Researcher: The target is phosphoribosyl-AMP cyclohydrolase: MTHPVITAARFNEAGLIPAIAQQHDTGEVLMMAWMNAESIAESLSTGQVCYFSRSRGKLWRKGESSGHVQRLVEMRLDCDGDTLLLLVEQTGPACHTGAHNCFFRRVTKDGLEEIA

The starting nanobody, numbered sequentially along the chain, is: EVQLVESGGGLVQAGGSLRLSCAASGFTSDDTIMYWYRQAPGKEREWVAAINTGGITLYADSVKGRFTISRDNSKNTVYLQMNSLKPEDTAVYYCNVYERRDGRIIGDYWGQGTQVTVSS

Modelled complex:
Amino acid sequence: MTHPVITAARFNEAGLIPAIAQQHDTGEVLMMAWMNAESIAESLSTGQVCYFSRSRGKLWRKGESSGHVQRLVEMRLDCDGDTLLLLVEQTGPACHTGAHNCFFRRVTKDGLEEIA
Amino acid sequence: EVQLVESGGGLVQAGGSLRLSCAASGFTSDDTIMYWYRQAPGKEREWVAAINTGGITLYADSVKGRFTISRDNSKNTVYLQMNSLKPEDTAVYYCNVYERRDGRIIGDYWGQGTQVTVSS
Repeated sequence: MTHPVITAARFNEAGLIPAIAQQHDTGEVLMMAWMNAESIAESLSTGQVCYFSRSRGKLWRKGESSGHVQRLVEMRLDCDGDTLLLLVEQTGPACHTGAHNCFFRRVTKDGLEEIA
Repeated sequence: EVQLVESGGGLVQAGGSLRLSCAASGFTSDDTIMYWYRQAPGKEREWVAAINTGGITLYADSVKGRFTISRDNSKNTVYLQMNSLKPEDTAVYYCNVYERRDGRIIGDYWGQGTQVTVSS
């Protein structure tokens, strides 16, 4: 049975919707990635966030290799239906570089500066 | 009050097996996701396996094919059958339960852990 969120979502031409992961208790924005209908359904069923990797063309179960999963606390669809917000409990770093979140490069007047 | 009690840990030779159990009680919802985590000395706690009420399972890559998570809903108990154990499986293993209602987390409960030591 298809969850109503999948019917309400406005997927792009590739069948994808952007999803923002936010740490549920601190409000820290952790990362953004893409989901399709299958990854949404798996995330809701299992309580562990599953994305869709555009570069690999397949489901990406966050933390499956590293052990640093995102446990889904709540999923929200935005007012236009074209973006998901994932309130998660992130254990360990969210970013493949080891950073706690993927937004660690500050845009300055003259370039990019890493946030410590 | 929700309570989780792990058992079944111990010392085992590499290649051996252990079966962990976690008896849970006190939930107000029948929608739970049961997890095993582990923490090796000097390392962060890491996810091992998950199982939802309907029996759908997920495994970390490091344990696929060797570990099996299962649950008995009538006893509110989750199990981890660990086969072909390796020294790198040495850790404190924690039972964890996400209690949900209407798709939202209403509780997140942790056991005290059980030690698993795999000698080479």

Modeller: All structures here are predicted, and every binding outcome is computed from their interfaces rather than measured.

Researcher: What happens with I to A at position 33 in the binder's CDR1, together with N to E at position 96 in CDR3?

Modeller: Predicted binding is greatly reduced. In the parent sequence, I33 rests against target T46 and N96 hydrogen-bonds to target R71. Alanine offers less nonpolar surface, and glutamate, though opposite in charge to arginine, may fit poorly. The variant has no reliable placement, and neither swap can be blamed alone.

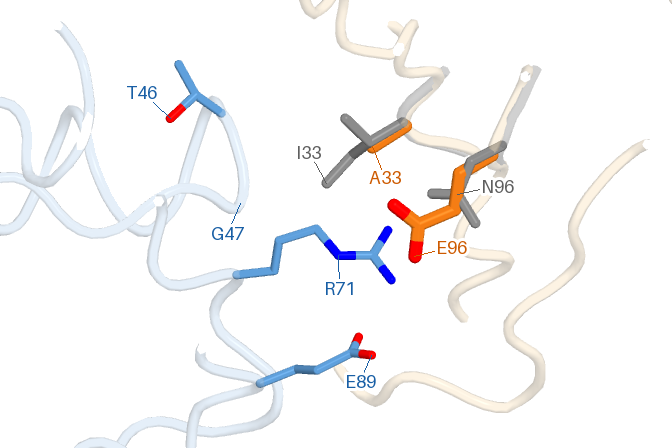
I to A at position 33 and N to E at position 96, overlaid on the parent's pose, with old side chains gray, new ones orange and target T46, G47, R71 and E89 blue. Each close-up shows one of several predicted models, with close polar atoms joined by dashes; some don't hold up in repeat predictions, and the text doesn't count them.

Researcher: And Y to Q at position 98, in CDR3?

Modeller: Predicted affinity is much lower. Binder Y98 lies against target R71 and hydrogen-bonds to target E89, whereas the glutamine variant finds no dependable pose. Glutamine can also form hydrogen bonds, which suggests that the missing ring matters.

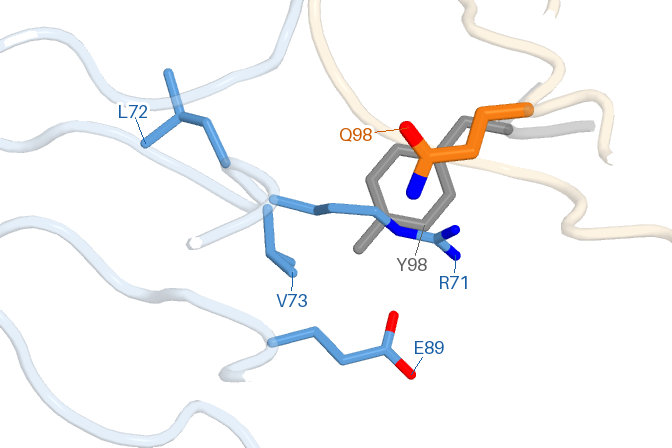
Y to Q at position 98, beside target R71, L72, V73 and E89.

Researcher: What about Y to D at position 98?

Modeller: It ranks far lower, with no trustworthy binding geometry. Aspartate could in principle attract target R71, but it removes the ring and would put negative charge near target E89. Both may contribute.

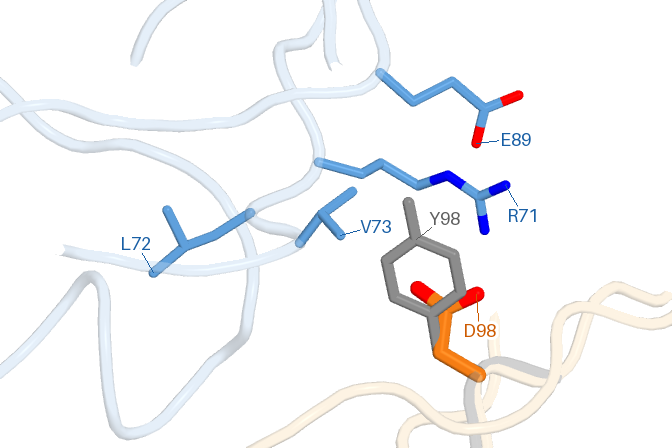
Y to D at position 98, overlaid on the parent's pose near target R71 and E89.

Researcher: And Y to W at position 98?

Modeller: Predicted binding is improved. Tryptophan gives up the hydrogen bond to target E89 but spreads across the target's strand residues R71, L72, V73 and E89. Taken with glutamine and aspartate, this suggests that broad aromatic contact matters more here than that hydrogen bond. W98 joins the parent sequence.

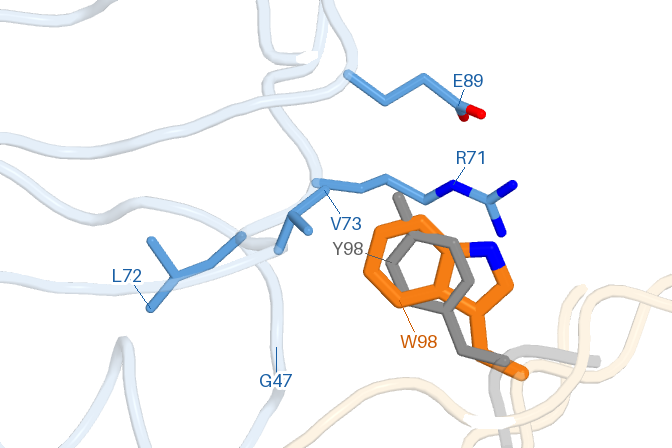
Y to W at position 98, with target R71, L72, V73 and E89.

Researcher: What comes of Y to E at position 35 in CDR1, plus I to L at position 56 in CDR2?

Modeller: Predicted binding is essentially unchanged. Binder position 35 trades packing against target R71 for a salt bridge to it. Binder L56 sits against target T46, which isoleucine only grazes. Meanwhile, binder W98 gains target G47 but loses L72 and E89, and binder I105 gains target R71. These shifts may cancel out, and the parent sequence stays.

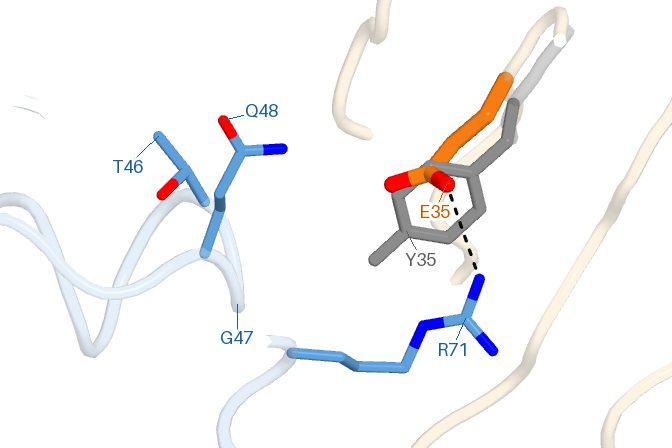
Y to E at position 35, near target Q48 and R71.

Researcher: How about L to Q at position 58 in CDR2, with I to D at position 105 in CDR3?

Modeller: By the model, this variant is far less likely to bind. Binder L58 nestles against target T46 and Q48, while binder I105 brushes target L72 and V73. Both swaps put polar groups where nonpolar ones meet the target, which may be costly. No convincing complex emerges, and their effects cannot be separated.

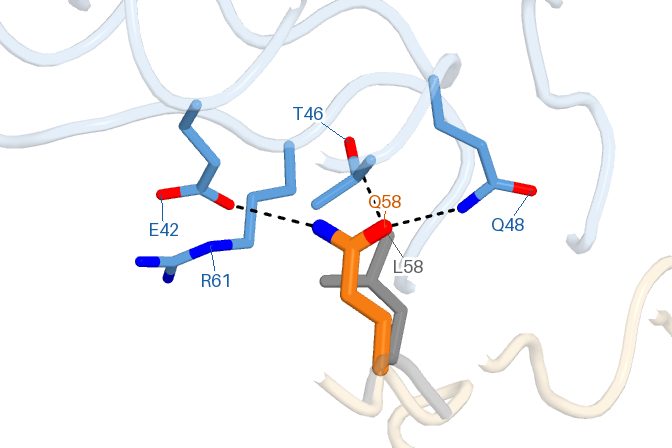
L to Q at position 58, near target T46 and Q48.

Researcher: Take I to N at position 33, with D to H at position 108 in CDR3.

Modeller: The pair is expected to reduce affinity sharply. Binder I33 now only skims target T46 and G47, while binder D108 forms a salt bridge with target R71, despite lying near the like-charged target E89. Losing that bridge is a plausible cause, but the variant's pose is uncertain and the polar N33 could contribute.

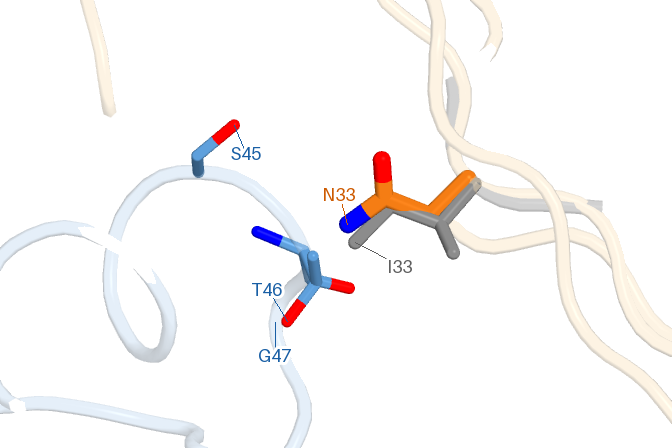
I to N at position 33, overlaid on the parent's pose by target S45, T46 and G47.

Researcher: What does R to N at position 100, in CDR3, do?

Modeller: Predicted affinity is far lower. Binder R100 hydrogen-bonds to the backbone of target L44 and S45, near the end of a helix. Asparagine is uncharged and probably too short to do the same, and the variant has no settled pose.

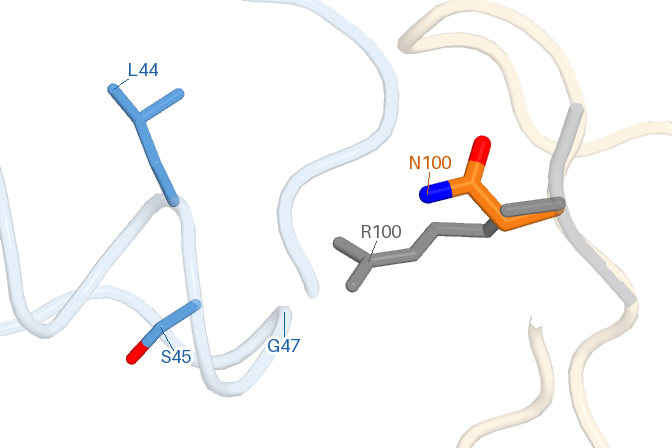
R to N at position 100, with target L44, S45 and G47.

Researcher: And R to I at position 104, in the same loop?

Modeller: It ranks about level with the parent sequence, which is kept. Binder R104 only grazes target E74, and isoleucine makes no consistent contact. This arginine appears to contribute little in this design.

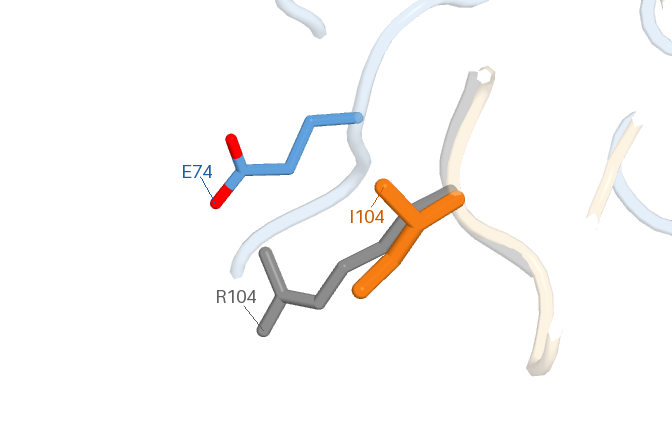
R to I at position 104, beside target E74.

Researcher: What about Y to L at position 35, with D to Q at position 108?

Modeller: Predicted binding is strongly reduced. Both original residues engage target R71, Y35 by packing and D108 by charge. Removing the ring and the charge together may leave that arginine poorly held, though without a reliable pose this remains an inference about the pair.

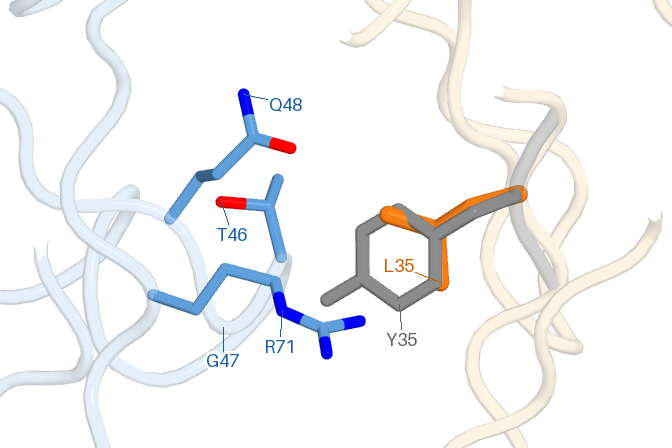
Y to L at position 35, overlaid on the parent's pose near target Q48 and R71.

Researcher: How do G to L at position 103 and I to V at position 105, both in CDR3, fare?

Modeller: Predicted affinity is higher. Where glycine makes no lasting contact, binder L103 leans on target L44. Where isoleucine only brushes the target strand, binder V105 packs against target V73 and forms a backbone-to-backbone hydrogen bond with it. The binder's framework Y37 also gains packing against target R71. Leucine seems to add a hydrophobic anchor while the smaller valine may let the backbones approach, but neither is isolated. Both enter the parent sequence.

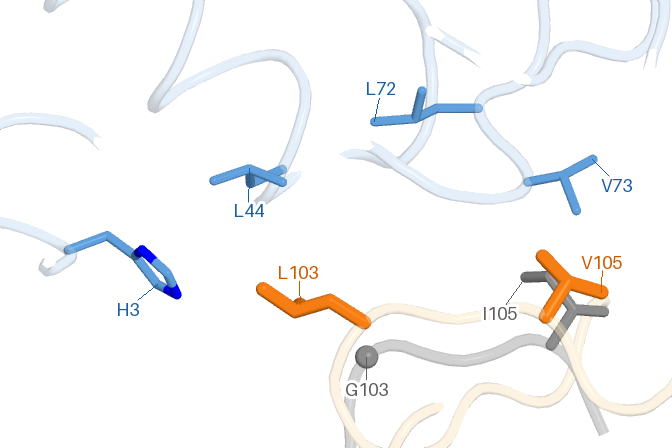
I to V at position 105 and G to L at position 103, with target L44, L72 and V73.

Researcher: And N to H at position 96, with L to A at position 103?

Modeller: This variant ranks far lower. Binder H96 keeps the hydrogen bond to target R71 and adds packing, but binder Y37 loses its own packing there. Binder A103 hardly reaches target L44 and V73. Losing the leucine contact may explain the drop, although the bulkier histidine could also disturb the fit around the arginine.

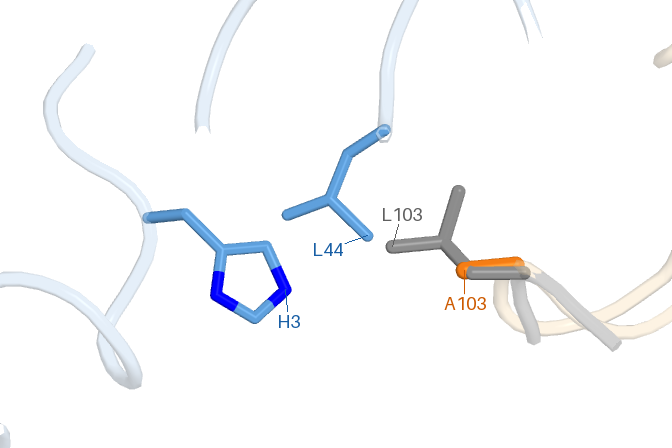
L to A at position 103, near target H3 and L44.

Researcher: What follows from L to S at position 58, with N to Q at position 96?

Modeller: Predicted affinity is much lower. Binder Q96 still hydrogen-bonds to target R71, but S58 only skims target Q48, where leucine covers both T46 and Q48. The binder's framework K64 also loses packing against target E64. The contacts point toward position 58, without clearing the other swap.

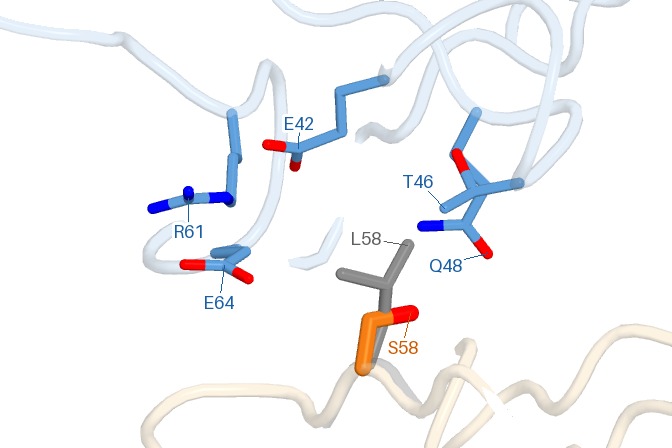
L to S at position 58, with target T46, Q48 and E64.

Researcher: Consider Y to V at position 35, with W to E at position 98.

Modeller: The model makes it far less likely to bind. Two rings that lie against target R71 disappear, and glutamate would bring like charge toward target E89. No credible pose remains. This fits the earlier losses without a ring at position 98, though V35 may share the blame.

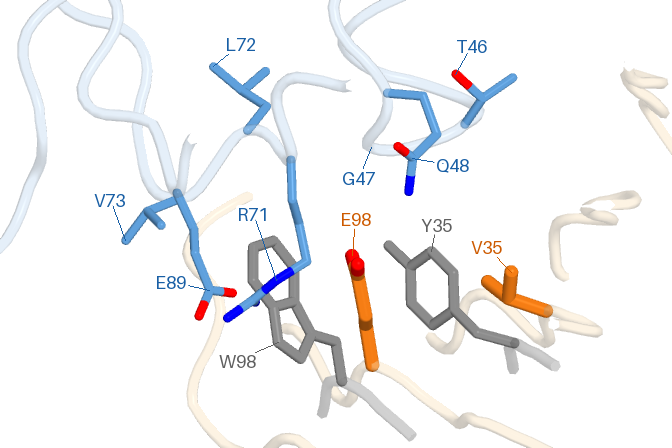
W to E at position 98 and Y to V at position 35, near target R71, V73 and E89.

Researcher: What about D to Y at position 108?

Modeller: Predicted binding is reduced. In the current parent sequence, D108 sits near target E89 and no longer shows its salt bridge. Tyrosine removes that like-charge pairing, yet only grazes target H24, and binder W98 loses contact with target L72. The larger ring may unsettle its neighbours, but the contacts explain this only partly.

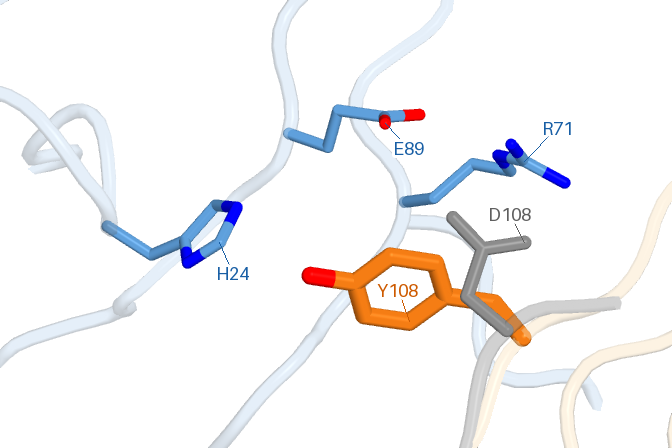
D to Y at position 108, with target H24, R71 and E89.

Researcher: And V to D at position 105?

Modeller: That swap is expected to reduce affinity greatly. Valine's packing and backbone hydrogen bond with target V73 vanish, and aspartate finds no stable partner. Binder W98 also loses target V73, and binder Y37 lets go of target R71. A charge seems poorly suited to this nonpolar spot, consistent with the earlier variant containing D105.

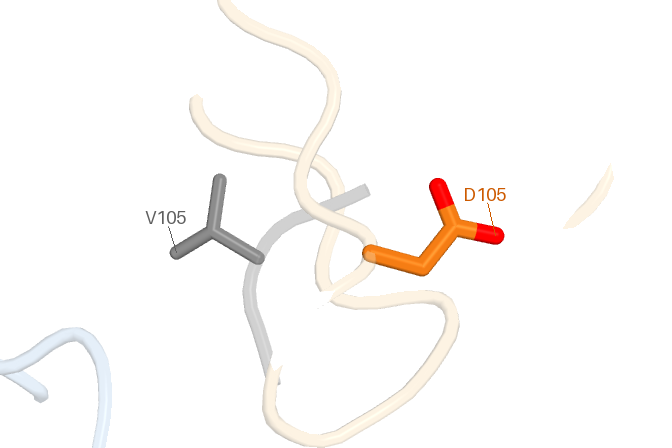
V to D at position 105, with the parent binder overlaid on the variant's pose and no target residue close enough to draw.

Researcher: Which design is best overall?

Modeller: The one carrying Y to W at position 98, G to L at position 103 and I to V at position 105. It ranks far higher than the start and has a confidently predicted interface: EVQLVESGGGLVQAGGSLRLSCAASGFTSDDTIMYWYRQAPGKEREWVAAINTGGITLYADSVKGRFTISRDNSKNTVYLQMNSLKPEDTAVYYCNVWERRDLRVIGDYWGQGTQVTVSS

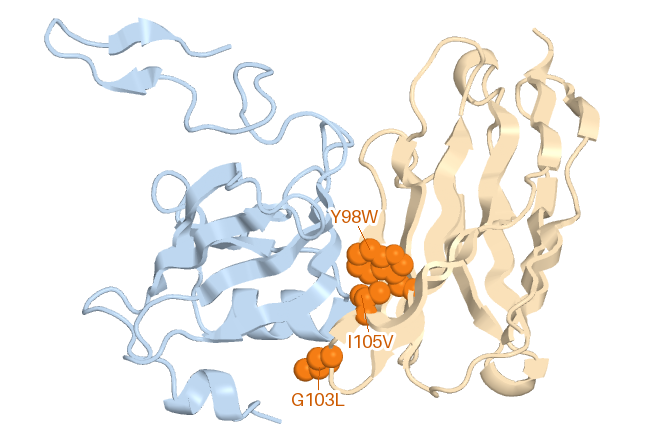
The final complex, with the target pale blue, the binder pale orange and the changed side chains W98, L103 and V105 as orange spheres.

Researcher: What does this target want from a binder?

Modeller: The predictions favor surrounding target R71 with binder Y35, Y37, N96 and a large aromatic at position 98, where tryptophan does best of those tried. They favor a long hydrogen-bond donor, arginine, at position 100 for the backbone of target L44 and S45. Nonpolar side chains suit the flanks: L58 against target T46 and Q48, L103 against target L44, and V105 alongside target V73. The evidence for both leucines comes from paired swaps. Binder W47, N52, D61 and K64 also make contacts, but their alternatives are untested.

Position 104 appears more tolerant, as does glutamate at 35 when paired with leucine at 56. The predictions disfavor losing the ring at 98, shortening 100, and placing aspartate at 105 or tyrosine at 108. Less certainly, they also disfavor shrinking 58 or 103, or making 58 polar.